Side-chain replacements in a nanobody against a rhodanese domain

An arginine sits beside a hydrophobic patch on a rhodanese domain-containing protein from Pseudomonadota, offering a binder both a positive charge and a long side chain to lie against. A nanobody modelled on this site was varied one candidate at a time, each built from the running best and compared with it. All structures were computed, and the effect of each replacement was inferred from the predicted interface rather than measured.

Target sequence: MNDTIEISASSAIELVKLDLACLIDIRQPFELEAEGTIANAISLPLFQLKKSLGHALNEEEQELLDADLPDPHDVQHFLQLINGLHYTKERILICVCNSGRRSLPATQLFRELGYQRVFSLRGGYRALT

Starting nanobody: QVQLQESGGGLVQAGGSLRLSCAASERLDSNWLMGWYRQAPGKEREFVATIWYDGQANFADSVKGRFTISRDNAKNTVYLQMNSLKPEDTAVYYCAAINLEQEEGSAYWGQGTQVTVSS

Backbone model:
């Protein structure tokens, strides 16, 4: 069993190039507009996901969620897409935020939901650029 | 610096079997994903199979049901059992080791072993 939760940027890039992994961009939509998108990543904003699962958001998290109003994200649709990639096509899932801080709890959340090969990108989107 | 050495390649008739081995020069712990890729002349290197430290495996669709992969962590060796071989399986087979945590040089490759399947 691999107990590692973080993955390096060079390893993530290689796994994606080898068609072994899928990136899940957990940044809020306003961050994507400000810093750019990741080609071929699945967008699943963390605070929308937490809210859809009934998790409480602290004041800072709520402010970041509110920065994206109106919010058209369909969390259920993107979870179904991720399920197909992970369970049917056996893809490793790599959670990405800007710096790597939010992707750690996001990875833990996915593991609690039953996903097995989920990792957090060390250094986040900025390590990719 | 990890070195990977493949062995077990050769010439085999269609429908036959071969077992490839890949020995690593150092102990590879659970931070390493190991596997096999192949490259036919004039084509891109393509994924064949991977295996985690705990034995969980993943396969390309083209080899599912015909190939199996195993890992002997005590010997730092990965095996690819190839059954029901077809001429389309003819390629140089490369062992790969991918470190999940290294900041530099995340993927290491062997020199390759030739597999030739005759009809």
């Amino acid at each position: 069993m691999n107990d590692t939760i973080e993955i390096s940027a060079s390893s993530a890039i290689e796994l994606v190039k080898l068609d072994l992994a899928c990136l899940i961009d957990i940044r809020q939509p306003f961050e994507l507009e400000a810093e750019g998108t990741i080609a071929n990543a699945i967008s699943l904003p963390l605070f929308q996901l937490k809210k859809s699962l009934g998790h409480a958001l602290n004041e800072e998290e709520q402010e970041l969620l509110d920065a994206d109003l109106p919010d058209p994200h369909d969390v259920q649709h993107f979870l179904q897409l991720i399920n197909g990639l992970h369970y049917t096509k056996e893809r490793i899932l790599i959670c990405v935020c800007n710096s790597g801080r939010r992707s750690l709890p996001a990875t833990q959340l996915f593991r609690e939901l039953g996903y097995q090969r989920v990792f957090s990108l060390r250094g986040g989107y900025r390590a990719l650029t | 610096q990890v070195q990977l050495q493949e062995s077990g390649g050769g010439l085999v008739q269609a429908g036959g079997s071969l077992r490839l081995s890949c020995a690593a020069s150092e102990r590879l712990d659970s931070n390493w994903l190991m596997g096999w890729y192949r490259q036919a002349p004039g084509k891109e290197r393509e994924f064949v199979a991977t295996i985690w430290y705990d034995g969980q495996a993943n396969f390309a669709d083209s080899v599912k049901g015909r190939f199996t992969i195993s890992r002997d962590n005590a010997k730092n060796t990965v095996y690819l059992q190839m059954n029901s071989l077809k001429p389309e399986d003819t390629a140089v087979y490369y062992c790969a080791a991918i470190n999940l945590e290294q900041e530099e040089g995340s993927a290491y490759w062997g020199q390759g072993t030739q597999v030739t399947v005759s009809s």

Numbering is sequential along each chain and follows no antibody scheme. The arginine, target Arg117, faced the nanobody's CDR2 loop, as did target Glu90 and Ile92. CDR3 ran along the target's N-terminal segment and the helix carrying Leu15 and Leu18, while framework residues covered target Leu18 and Leu20.

The first candidate carried Ile98Thr in CDR3, where the isoleucine rested against target Leu15 and Leu18. This was expected to reduce affinity sharply, and no reliable binding pose emerged. Threonine branches like isoleucine but is smaller and bears a hydroxyl, so it probably made a poor partner for the leucines.

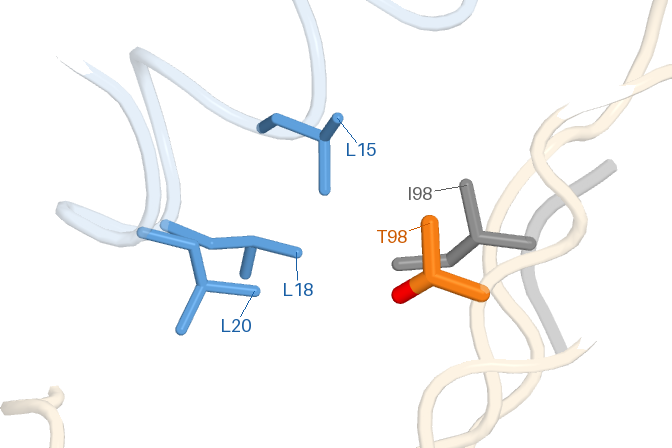
Ile98Thr near target Leu15, Leu18 and Leu20, with the old side chain gray, the new one orange and the target's residues blue. These views use one predicted model apiece and draw its polar contacts as dashes; the discussion ignores those that don't recur across predictions.

Gln56Asp+Glu103Leu altered two loops together. In CDR2, Gln56 had hydrogen-bonded to target Arg117; in CDR3, Glu103 had formed a salt bridge with target Arg122 and a backbone hydrogen bond to target Ser10. The pair was expected to reduce affinity, and its placement on the target was uncertain. Losing the salt bridge may have contributed, but the effects of the two replacements could not be separated.

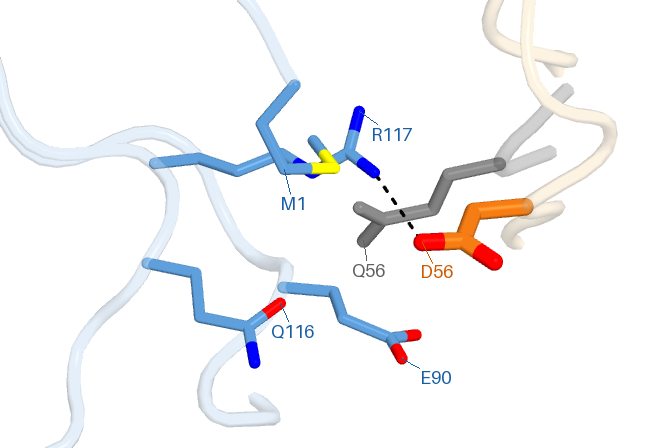
Gln56Asp with target Glu90, Gln116 and Arg117.

Trp52Leu replaced the CDR2 tryptophan that lay against target Ile92, Arg117 and Phe119. A large reduction in affinity was predicted, with no trustworthy model of the complex. Leucine is also hydrophobic, but it probably could not span this surface as a broad, flat ring did.

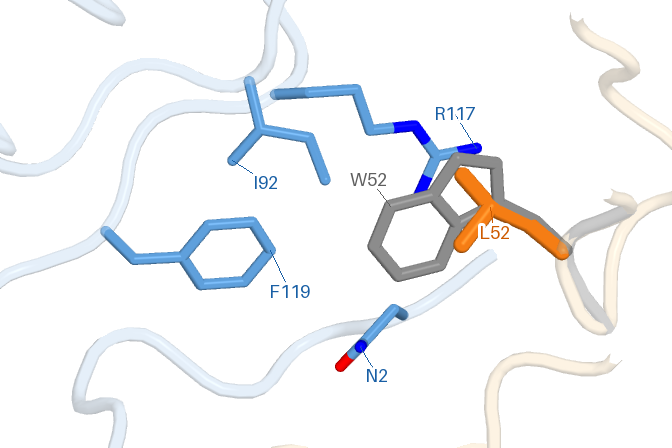
Trp52Leu, laid onto the earlier design's pose, beside target Ile92, Arg117 and Phe119.

Asn31Gln+Glu101Asp lengthened a CDR1 side chain and shortened one in CDR3. Both original residues had hydrogen-bonded to target Thr4, and Glu101 had also packed against it. Affinity was expected to stay about the same, so the pair was not kept. Gln31 only grazed target Met1 and Asn2, while Asp101 formed a salt bridge with target Arg122. That bridge and small changes elsewhere may have offset the bonds lost at Thr4.

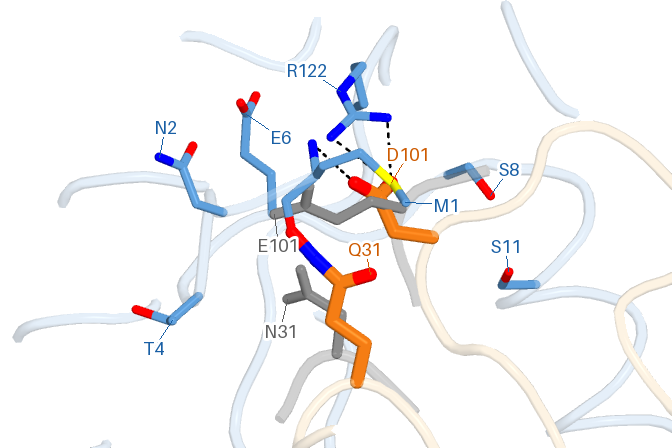
Asn31Gln+Glu101Asp with target Met1, Asn2, Thr4 and Arg122.

Leu100Thr changed a CDR3 residue whose side chain nestled against target Ile7 and Phe119 and whose backbone bonded to that of target Ser8. The replacement was expected to reduce affinity greatly, and the nanobody could not be placed with confidence. Threonine has the same backbone groups, so the likelier cause was the loss of hydrophobic bulk that held this stretch against the target.

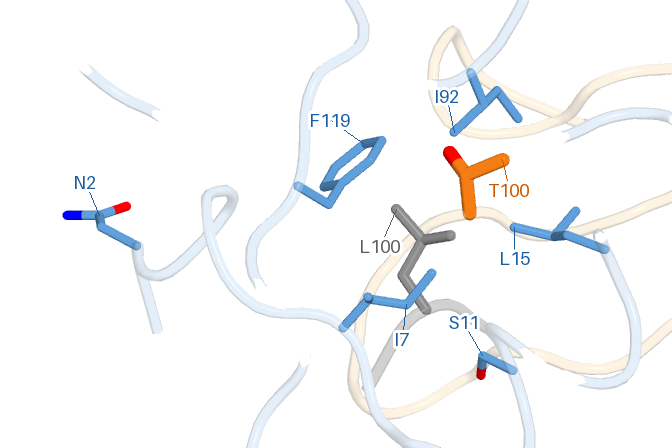
Leu100Thr among target Ile7, Leu15, Ile92 and Phe119.

Glu101Asp was then tried alone, again shortening the side chain that reached target Thr4. Predicted affinity fell steeply, and no dependable pose was found. A shorter reach cannot be the whole explanation, because the same aspartate had been tolerated alongside Gln31. Its effect apparently depended on binder position 31, in a way the contacts did not explain.

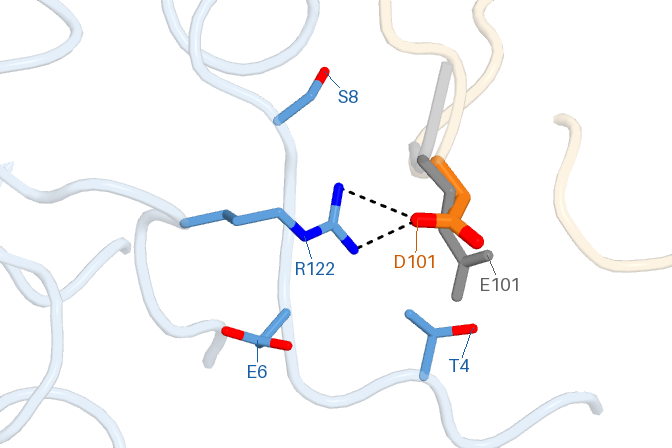
Glu101Asp near target Thr4, Glu6, Ser8 and Arg122.

Trp52Tyr put a different aromatic ring where the tryptophan met target Ile92, Arg117 and Phe119. It was expected to reduce affinity severely, and the binding geometry was left unresolved. Taken with the leucine result, this suggested that the site needed the size and shape of the indole, beyond simple aromatic or hydrophobic character.

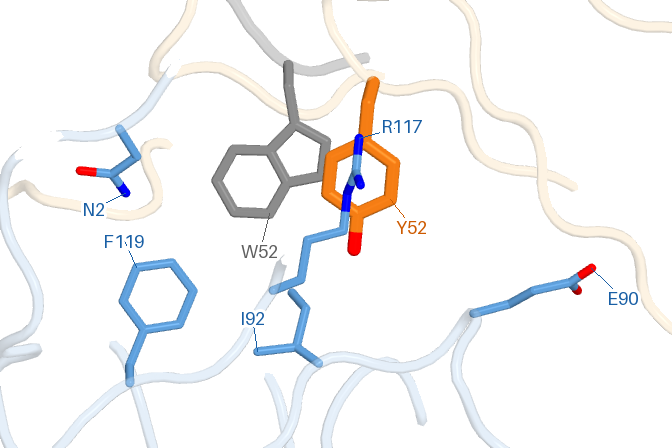
Trp52Tyr with target Glu90, Ile92, Arg117 and Phe119.

Leu33Thr replaced a CDR1 leucine that made only glancing contact with target Leu15, Leu20 and Ile92. The prediction was for much lower affinity, without a credible pose. Such light contacts hardly account for the loss. The leucine may have supported neighbouring binder side chains or helped shield the hydrophobic patch from water.

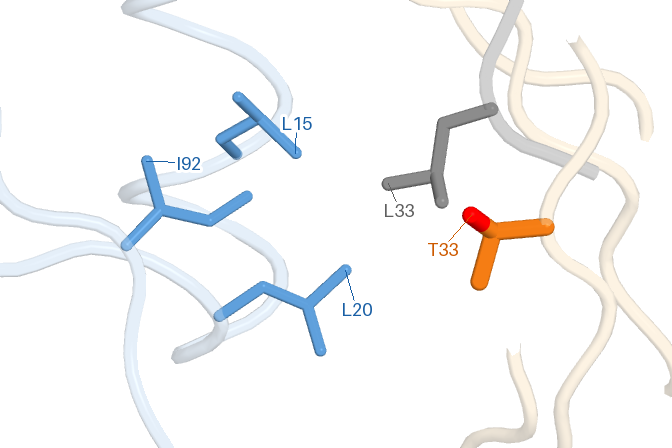
Leu33Thr facing target Leu15, Leu20 and Ile92.

Ile98Trp set a much larger hydrophobic side chain where isoleucine touched target Leu15 and Leu18. Affinity was expected to drop far below that of the running best, and no convincing complex was obtained. The rigid ring was probably too bulky for the space against the helix.

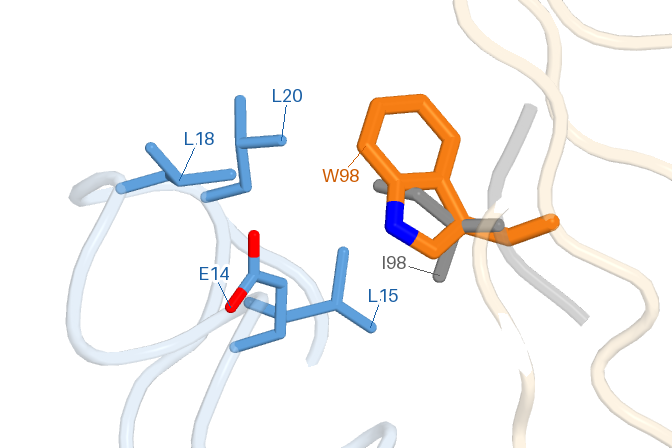
Ile98Trp beside target Glu14, Leu15, Leu18 and Leu20.

Trp52Gln+Asn99Tyr exchanged the ring that contacted target Ile92, Arg117 and Phe119, along with a CDR3 asparagine joined to target Ser11 by a backbone hydrogen bond. Together they were expected to reduce affinity strongly, and the pose was unreliable. The other replacements of Trp52 made its removal a plausible cause, although the part played by Tyr99 remained unknown.

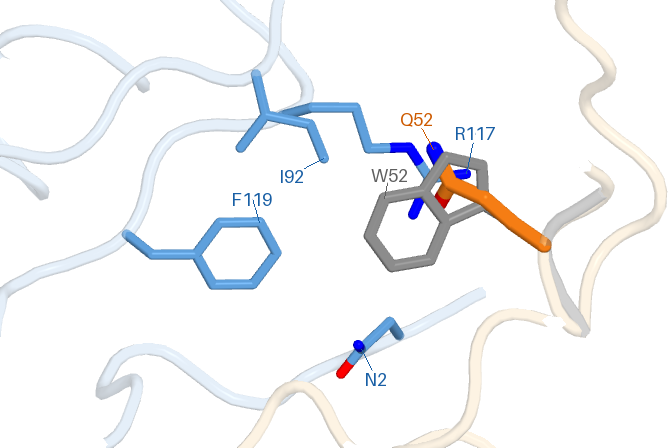
Trp52Gln, laid onto the earlier design's pose, with target Ile92, Arg117 and Phe119.

Gln56Trp+Ser106Glu replaced the glutamine bonded to target Arg117 and a CDR3 serine that sat against target Ser10 and Ser11, hydrogen-bonding to the Ser10 backbone. This candidate was expected to enhance affinity and became the running best, with both replacements carried forward. Trp56 lay against target Glu90 and Arg117, whereas Glu106 merely brushed target Glu14. Elsewhere, binder Lys64 gained a salt bridge to target Glu90, and binder Gly105 a backbone hydrogen bond to target Ser10. Binder Leu100 traded target Phe119 for Leu15, and binder Asn31 lost its bond to target Thr4. The benefit could have come from either replacement or from this wider resettling.

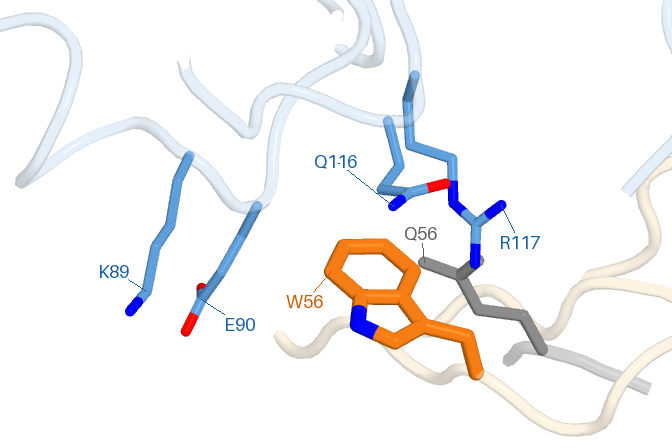
Gln56Trp near target Lys89, Glu90, Gln116 and Arg117.

Asp54Tyr placed an aromatic side chain where a CDR2 aspartate formed a salt bridge with target Arg117. A large loss of affinity was expected, and the model offered no firm pose. Tyrosine can stack on arginine, but here it apparently could not stand in for a compact, negatively charged partner.

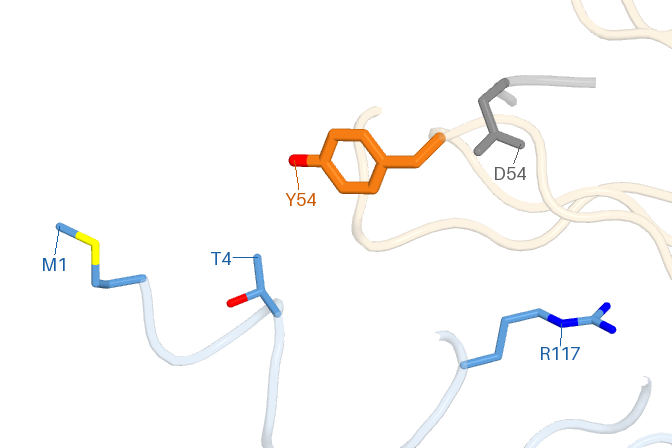
Asp54Tyr with target Met1, Thr4 and Arg117.

Trp56Asp swapped the newly introduced ring, which rested on target Glu90 and Arg117, for a short acid. It was expected to enhance affinity, and Asp56 joined Glu106 in the running best. The aspartate made a salt bridge with Arg117, which probably outweighed its closeness to the like-charged Glu90. Binder Asn31 regained its bond to target Thr4, and binder Leu100 left target Leu15 to engage Ile7 and the Ser8 backbone. Asp56 had earlier fared poorly when paired with Leu103, which now pointed toward Glu103Leu as the trouble, though the backgrounds also differed at position 106.

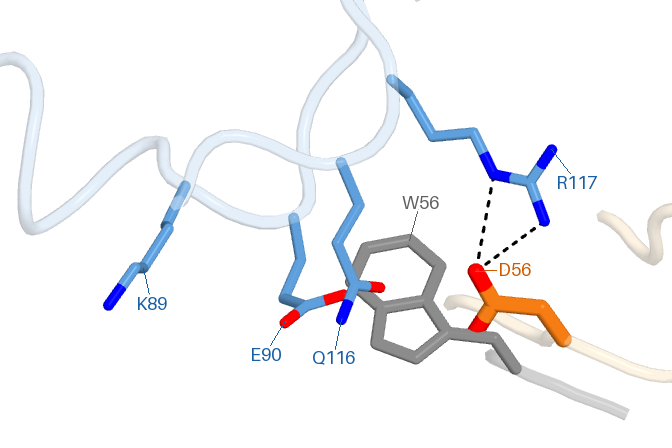
Trp56Asp near target Lys89, Glu90, Gln116 and Arg117.

Ile98Tyr returned to the isoleucine lying on target Leu15 and Leu18. Expected affinity was greatly reduced. The tyrosine hydrogen-bonded to target Ser11 and packed along Ser11, Glu14 and Leu15, but no longer against Leu18. Meanwhile binder Asn31, Trp52 and Asn99 lost their respective contacts with target Thr4, Phe119 and Ser11. The ring seemed to win its own contacts by disturbing others, and all the replacements tried here pointed to a need for a medium-sized aliphatic side chain.

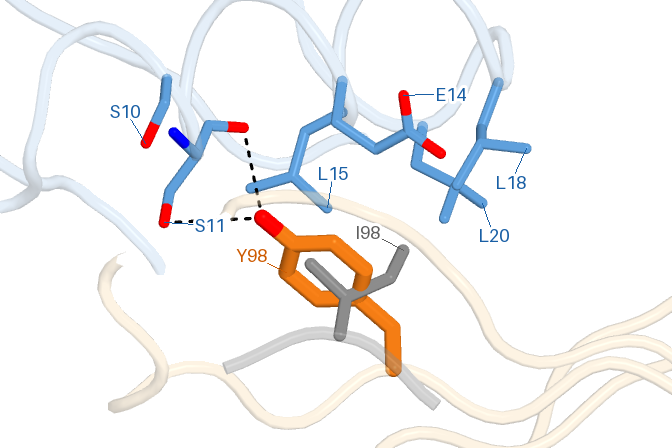
Ile98Tyr alongside target Ser11, Glu14, Leu15 and Leu18.

Gly105Leu added a side chain to a CDR3 glycine that, in the running best, only skimmed target Ser10. Little change in affinity was predicted, and the glycine stayed. The leucine lay against target Ser11, Glu14 and Leu15 with a backbone hydrogen bond to Ser11, but the nanobody shifted. Among other changes, binder Leu33 took over target Leu20 from binder Thr50, and binder Trp52 parted from target Phe119. Gains and losses presumably cancelled.

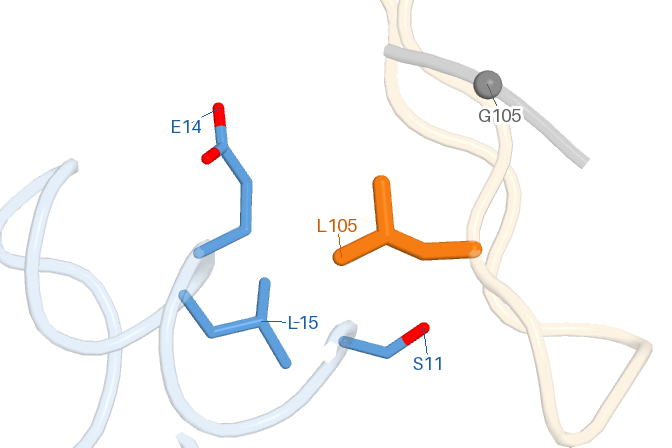
Gly105Leu, with the old binder laid onto the new pose, beside target Ser11, Glu14 and Leu15.

Glu101Thr replaced a glutamate that by then had only faint contact with target Thr4, Ser8, Ser11 and Arg122. The replacement was expected to enhance affinity and was kept. Thr101 made a backbone hydrogen bond to target Arg122. In CDR2, Asn58 and Phe59 picked up contacts with target Glu90, while in CDR3, Gln102 lost a backbone bond to target Ser11. A compact, neutral, branched residue may have steadied the loop; shortening alone seemed insufficient, since aspartate had brought no gain in the starting design.

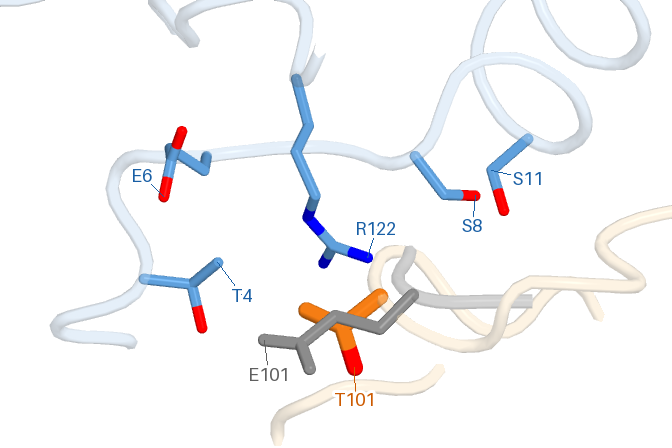
Glu101Thr with target Thr4, Ser8, Ser11 and Arg122.

The best design overall carried Gln56Asp+Glu101Thr+Ser106Glu. Its interface was modelled with confidence, and the combination was expected to enhance affinity greatly over the starting nanobody.

Final nanobody: QVQLQESGGGLVQAGGSLRLSCAASERLDSNWLMGWYRQAPGKEREFVATIWYDGDANFADSVKGRFTISRDNAKNTVYLQMNSLKPEDTAVYYCAAINLTQEEGEAYWGQGTQVTVSS

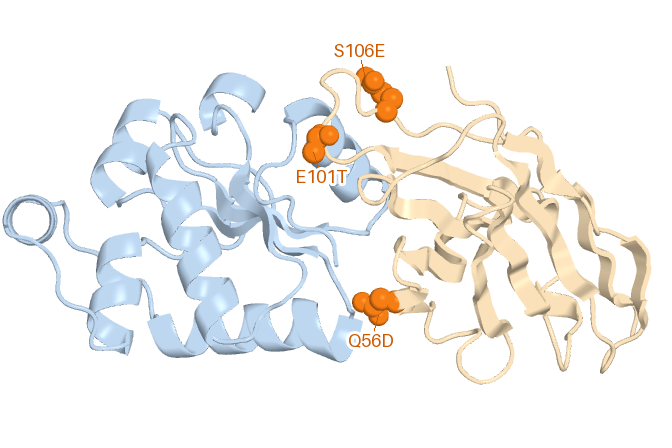
The whole final complex, with the target pale blue, the binder pale orange and the side chains that differ from the start as orange spheres.

The predictions favored a binder with a closely fitted hydrophobic centre: tryptophan at position 52 against target Ile92, Arg117 and Phe119, isoleucine at 98 against target Leu15 and Leu18, and leucine at 100 against target Ile7 and Phe119. Binder Leu33 mattered too, despite its slight contact. Framework Tyr37, Phe47 and Trp109 covered target Leu18 and Leu20, but were never varied.

Around that centre, they favored aspartates at binder positions 54 and 56, both paired with target Arg117, and a small neutral threonine at 101, within a CDR3 held by backbone hydrogen bonds to target Ser8, Ser10, Ser11 and Arg122. Binder Glu106 was carried along without being tested alone. The changes to avoid, by these predictions, were a smaller side chain at 52, polar threonine at 33, 98 or 100, a bulky ring at 98, and an aromatic residue in place of the acid at 54.